# Editing a nanobody against a Lysobacter enzymogenes GFA family protein

Target, a GFA family protein or one domain of it: MRTSLARNDVTESAIRGTCHCGTVEIVLATFPSTITECNCSLCRRYGVLWAYVEADQVLELPDPGLTDAYAWNGQNVDFLRCRDCGCITHWVPRKKGRTSRGINARIFDPELVAQSKRIFRDGANK

Starting nanobody: QVQLQESGGGLVQAGSSLRLACAATGSLFSDYVMGWYRQAPGKQRGMVAIINIFGRAHYADSVKGRFTISRDNAKNTVYLQMNSLKPEDTATYYCHARFHPPDSLSSVYYDYWGQGTQVTVSS

The predicted pose of the binder on its target:
Amino acid sequence: MRTSLARNDVTESAIRGTCHCGTVEIVLATFPSTITECNCSLCRRYGVLWAYVEADQVLELPDPGLTDAYAWNGQNVDFLRCRDCGCITHWVPRKKGRTSRGINARIFDPELVAQSKRIFRDGANK
Amino acid sequence: QVQLQESGGGLVQAGSSLRLACAATGSLFSDYVMGWYRQAPGKQRGMVAIINIFGRAHYADSVKGRFTISRDNAKNTVYLQMNSLKPEDTATYYCHARFHPPDSLSSVYYDYWGQGTQVTVSS
């Protein structure tokens, strides 16, 4: 539960990422030390780098009214994008009880992305 | 450095309209994503509407078609027109401003909240 305060009321260690138009914001407690490049058919077309986090690391996710979802083959997750500018922002699991999230690392400061180790995931070859 | 002051709340009957206003102090108002959030007792604060730096508005599903957010950058003011009010709209309404300059390369983010204005809708 976040209380309303003047500037400096948010934890200064919190890491904020936004889509290009500012409509969608995602707030993380910390930025992951690793980010994943996946070559599966969807991920390569998105051009996204995934920061995989657990739900307790995510301080704020956008209201569902701010995003559109895409789910494809397997339908294990909803891939979310800003309803206005179209930026891919994150995925959330469709199955109840799953706490993992994928966050598009590229919505954050590029210097944070550059400091993280890049891991390659061969999603194209199951 | 930004202060937000809401006005326009009150007690109204279901089906009525209200218009909330939020006046902001400080510079660079046009670089802020502005929004209205609401919180009923015992509930979490939730998004009602936002309007981005390009003037495009977005709404929670529960208020679409009834509420309209708008901004007047010359007056440093954001508005929420609330039509067809329902008892479920009863809440404290908070103005929110989040800095989002269009050319920023960094993740320097500041946000500010107003003190809130009460809207009570009787059946």
């Amino acid at each position: 539960m976040r209380t309303s305060l003047a500037r400096n009321d948010v934890t200064e260690s919190a890491i904020r990422g936004t889509c290009h138009c500012g409509t969608v914001e995602i707030v993380l407690a910390t930025f992951p030390s690793t980010i994943t490049e996946c070559n599966c058919s969807l991920c390569r077309r998105y051009g996204v780098l995934w920061a995989y986090v657990e739900a307790d690391q995510v301080l704020e996710l956008p209201d569902p009214g701010l995003t559109d979802a895409y789910a494809w083959n397997g339908q294990n997750v909803d891939f979310l994008r800003c309803r206005d500018c179209g930026c891919i922002t994150h995925w959330v699991p469709r199955k109840k009880g799953r706490t993992s999230r994928g966050i598009n690392a590229r919505i954050f400061d590029p210097e944070l992305v550059a400091q993280s180790k890049r891991i390659f995931r061969d999603g194209a070859n199951k | 450095q930004v202060q937000l002051q809401e006005s326009g709340g009150g007690l109204v009957q279901a089906g009525s309209s209200l218009r909330l206003a939020c006046a902001a102090t400080g510079s660079l108002f046009s670089d802020y994503v502005m929004g209205w959030y609401r919180q009923a007792p015992g509930k979490q604060r939730g998004m009602v509407a936002i309007i981005n730096i390009f003037g495009r508005a977005h709404y929670a599903d529960s208020v679409k078609g009834r509420f309209t957010i708008s901004r007047d950058n010359a007056k440093n003011t954001v508005y929420l027109q609330m039509n067809s009010l329902k008892p479920e709209d009863t809440a404290t309404y908070y103005c929110h401003a989040r800095f989002h300059p269009p050319d920023s390369l960094s993740s320097v983010y500041y946000d500010y909240w107003g003190q809130g204005t009460q809207v009570t809708v009787s059946s």

The site centers on the target's H20–T23 loop, flanked by L66, the acidic E25 and D84, and the basic R7 and R16. The nanobody meets it with all three CDRs and some framework. Numbering is sequential along each chain, not Kabat or IMGT. Edited residues are always the binder's, and the partners they touch are the target's.

Every structure and binding verdict here comes from prediction, not measurement.

## P101D

P101, in CDR3, has no steady target contact. With P101D, the binder is predicted to rank above the starting design, and it becomes the current lead. D101 makes no lasting contact either, but the binder's P102 now rests on the target's H20, suggesting an indirect effect through loop shape.

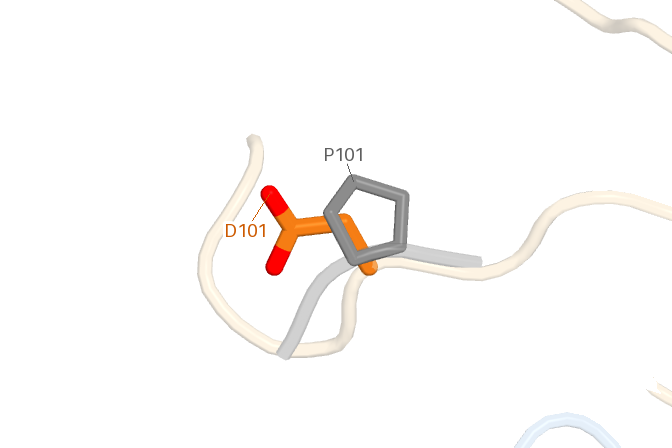
P101D, with no target residue close enough to draw; close-ups show old side chains gray, new ones orange and target residues blue. Here and below, any dashes link polar atoms that lie close in one sampled model; the text goes by what most predictions agree on, which may be fewer bonds.

## R98L

R98, in CDR3, forms a salt bridge with E25 and hydrogen-bonds to the G22 backbone. The R98L variant is predicted to bind far less strongly. Leucine still touches E25 but can supply neither polar interaction, and new CDR3 contacts with the target's T18 apparently cannot compensate.

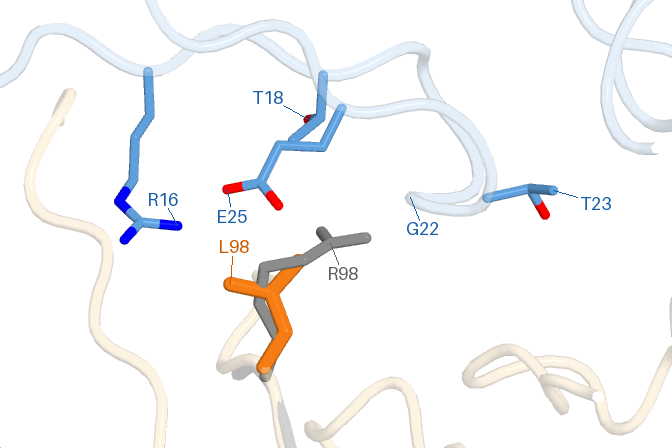
R98L near target G22, T23 and E25.

## S106L, S107Y, Y109F

In CDR3, S106 grazes the target's D109, S107 hydrogen-bonds to it, and Y109 lies against V10 and R16. The predicted call is sharply reduced binding. L106 finds no partner, Y107 lies along F108–P110 without the hydrogen bond, and F109 touches R16 and T18. Losing that bond may matter, but no edit is isolated.

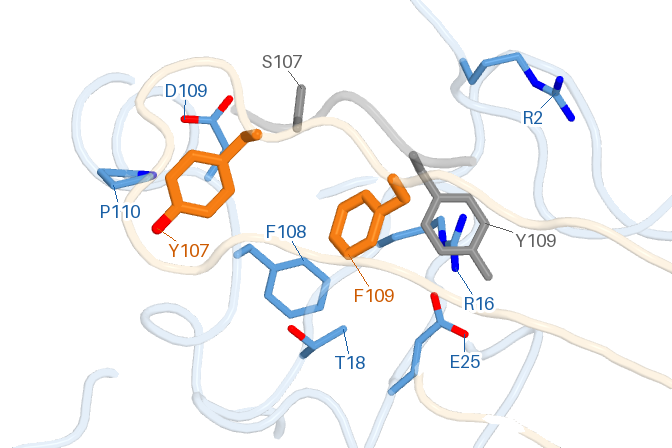
Y109F and S107Y near target R16, T18 and F108–P110.

## H58E, Y59D, R98W, P102F

In CDR2, H58 touches T23 and L66 and hydrogen-bonds to D84, while Y59 skims G65. R98 pairs with E25, and P102 rests on H20. This candidate is expected to rank far below the current lead. Its placement is too uncertain to read contacts, though losing R98 and adding acids near D84 are plausible costs.

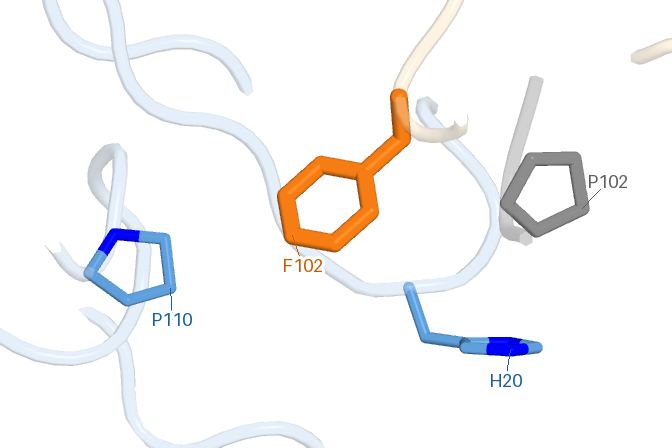
P102F, overlaid on the earlier pose, near target H20 and P110.

## V33A

V33, in CDR1, sits against G22. The V33A variant is expected to bind much more weakly. Alanine loses that contact, and the binder's S107 packs less against the target's D109. Glycine has no side chain to offer, so the binder presumably needs valine's reach to close the gap.

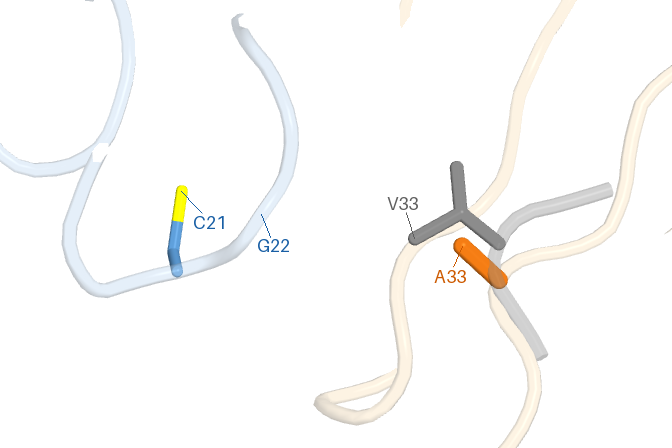
V33A near target C21 and G22.

## N52D, R98K, D111N

N52, in CDR2, hydrogen-bonds to T23 and D84. R98 holds G22 and E25, and CDR3's D111 brushes N8 and R16. These conservative-looking edits are predicted to reduce binding greatly. No reliable pose emerges. Aspartate could repel D84, and lysine may not reproduce arginine's hydrogen bonding.

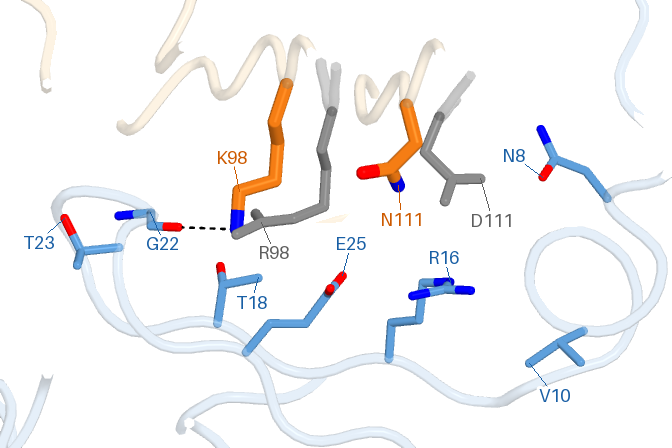
R98K and D111N near target N8, R16, G22 and E25.

## V33L, I50P, F54L, R56Y

V33 touches G22. In CDR2, I50 covers T23 and L66, F54 lies on C21, and R56 forms a salt bridge with D84. With these edits, the binder is predicted to rank far below the current lead. L33 keeps G22, but P50 only grazes L66, L54 loses C21, and Y56 touches D84 without a complementary charge. The CDR2 losses probably add up.

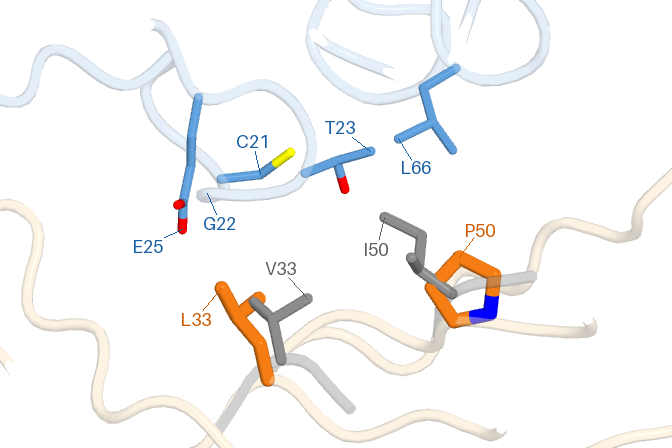
V33L and I50P near target G22, T23 and L66.

## N52V, R56G, S106N, D111N

N52 and R56 both engage D84, with N52 also bonding to T23; S106 and D111 make only glancing contacts. This variant's computed binding is far weaker. V52 touches T23 without hydrogen bonding, G56 and N106 have no steady partners, and N111 stays peripheral. The binder's V33 and F54 also lose their contacts, suggesting that the grip on D84 steadies nearby packing.

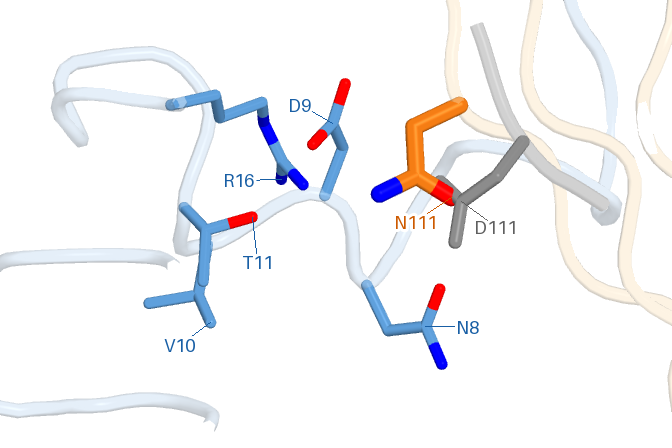
D111N near target N8, D9 and R16.

## P102L, S107N, Y109V

P102 rests on H20, S107 bonds to the target's D109, and Y109 covers V10 and R16. The prediction is a large drop in binding. With three CDR3 contacts altered and no dependable pose, the cause stays unresolved.

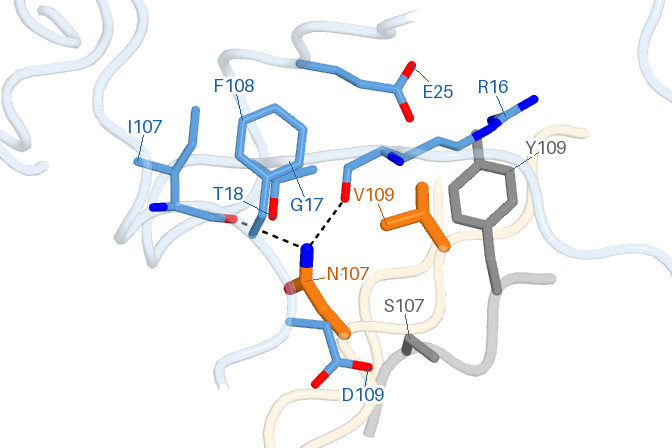
Y109V and S107N near target R16, T18 and D109.

## P102V

Here only P102, which rests on H20, changes. With P102V, the binder is expected to rank below the current lead. Valine scarcely reaches H20, so proline's ring, or the backbone bend it imposes, seems to fit better.

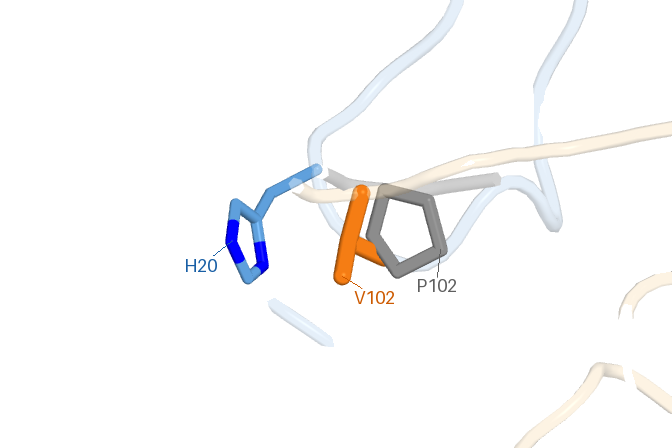
P102V near target H20.

## I50L, L105Y, Y110L, Y112F

I50 covers T23 and L66. In CDR3, L105 skims the target's D109 and P110, Y110 has no steady partner, and Y112 brushes L5 and A6. This variant is predicted to bind more strongly and becomes the current lead. Y105 settles against D109 and P110, L50 keeps T23, L110 stays free, and F112 remains marginal. The larger ring at 105 may help, but credit belongs to the set.

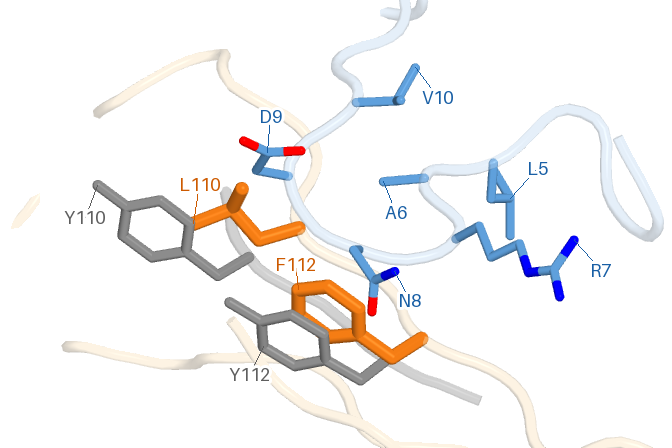
Y112F and Y110L near target L5–V10.

## D103G, Y105T, S107I

In CDR3, D103 has no steady contact, Y105 lies on the target's D109 and P110, and S107 now only grazes A14. The predicted call is enhanced binding, so all three edits carry forward.

The pose shifts. G103 stays free and T105 largely withdraws, while I107 nestles against G17 and F108 and makes a backbone hydrogen bond to D109. The binder's P102 trades packing on H20 for a backbone hydrogen bond, and its Y109 gains I15 and a bond to the R16 backbone. Nonpolar packing and backbone bonds plausibly outweigh the lost bond between binder H58 and target D84.

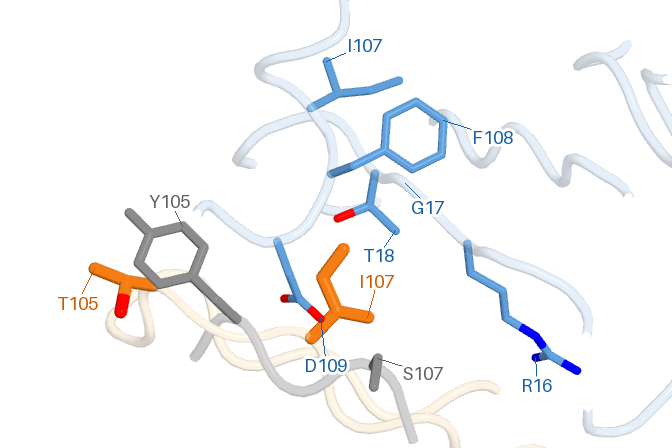
S107I and Y105T, with the old binder overlaid on the new pose, near target G17, F108 and D109.

## I107S, D111Y, F112I

The binder's I107 holds G17, F108 and D109, D111 now forms salt bridges with R7 and R16, and F112 brushes R2. This candidate is predicted to rank below the current lead. In a shifted pose, S107 only skims D109 and I112 touches nothing steadily. Y111 hydrogen-bonds to R16 and E25, which apparently does not repay the lost packing and charge pairs.

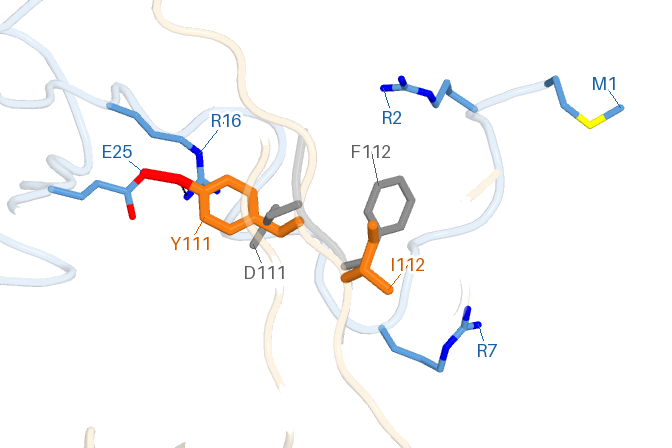
D111Y and F112I near target R2, R7, R16 and E25.

## F54D

F54 lies on C21. The F54D variant is expected to bind much less strongly. Aspartate loses C21, and the binder's I107 also loses G17, F108 and its backbone bond. A short, charged side chain seems a poor substitute for a ring against cysteine, and the disturbance appears to reach CDR3.

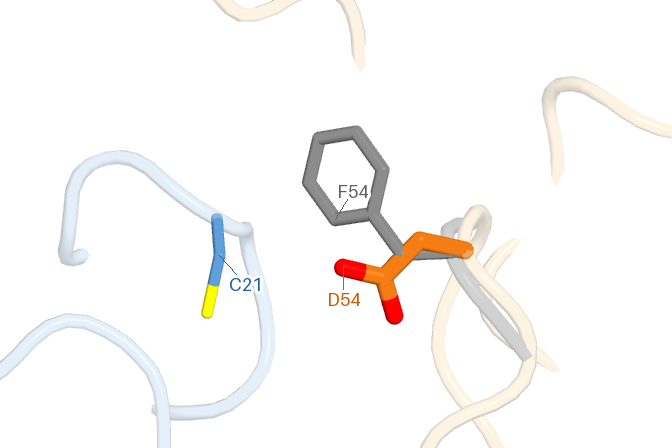
F54D near target C21.

## L50I, I107S, D111S, F112Y

L50 now covers both T23 and L66, the binder's I107 holds G17 and F108, D111 pairs with R7 and R16, and F112 grazes R2. Binding is predicted to fall. I50 keeps both partners and Y112 has none, while the two serines barely reach the target. Again, packing at 107 and charge at 111 disappear together, so their costs cannot be separated.

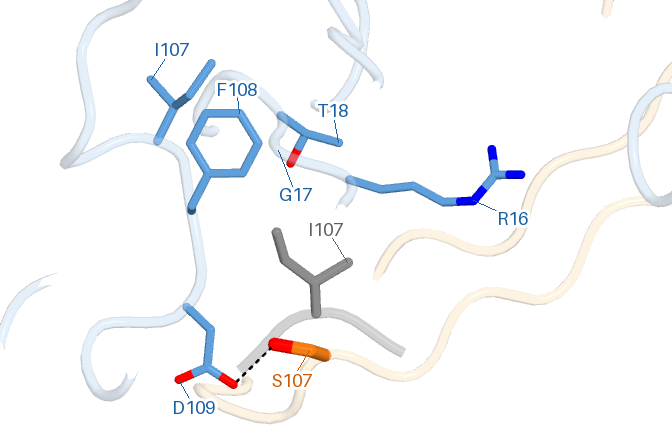
I107S near target G17, F108 and D109.

## L50I, H100F, P102A, Y109N

L50 covers T23 and L66. In CDR3, H100 hydrogen-bonds to the H20 and G22 backbones, P102 bonds to H20, and Y109 engages I15 and R16. With these edits, the binder is expected to rank far below the current lead. I50 preserves its contacts, but F100 touches H20–G22 without hydrogen bonds, A102 only grazes H20, and N109 keeps R16 while losing I15. Weakened bonding to the central loop is a likely contributor.

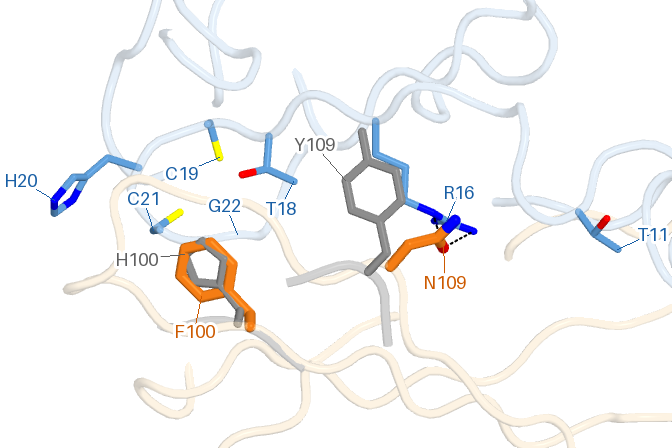
H100F and Y109N near target R16 and H20–G22.

## F54M, Y59R, I107Q

F54 lies on C21, Y59 skims D63 and G65, and the binder's I107 holds G17 and F108. This variant is predicted to bind less strongly. M54 loses C21, R59 stays peripheral, and Q107 bonds to the R16 backbone but gives up G17 and F108. Either packing loss could explain the decline.

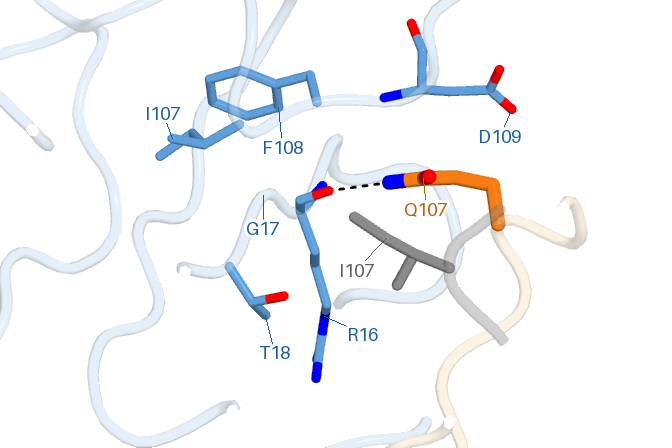
I107Q near target R16, G17, F108 and D109.

## The best design and what the target wants

The best design carries I50L, P101D, D103G, L105T, S107I, Y110L and Y112F. It is predicted to bind far better than the start, with a confidently modelled interface.

Final sequence: QVQLQESGGGLVQAGSSLRLACAATGSLFSDYVMGWYRQAPGKQRGMVALINIFGRAHYADSVKGRFTISRDNAKNTVYLQMNSLKPEDTATYYCHARFHDPGSTSIVYLDFWGQGTQVTVSS

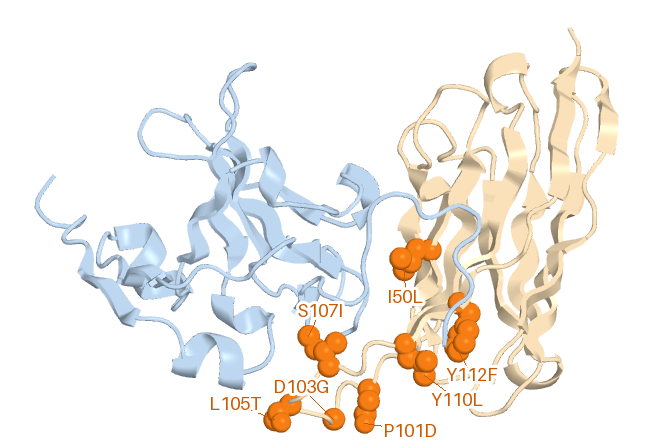
The final complex, target pale blue and binder pale orange, with side chains that differ from the start as orange spheres.

The predictions favor a close fit around the target's H20–T23 loop. Single edits give the clearest support, for binder V33 against G22, F54 against C21, R98 bridging G22 and E25, and P102 beside H20. Aspartate is also preferred to proline at binder position 101, probably indirectly.

Grouped edits suggest, less firmly, keeping the binder's H100 for backbone hydrogen bonds, N52 and R56 for the target's D84, and leucine or isoleucine at 50 over T23 and L66. Further along CDR3, they favor isoleucine at 107 against G17 and F108, tyrosine at 109 along I15 and R16, and aspartate at 111 between R7 and R16.

The changes to avoid, by these predictions, are shrinking the nonpolar contacts, removing charges that complement the target, and placing acids near its D84.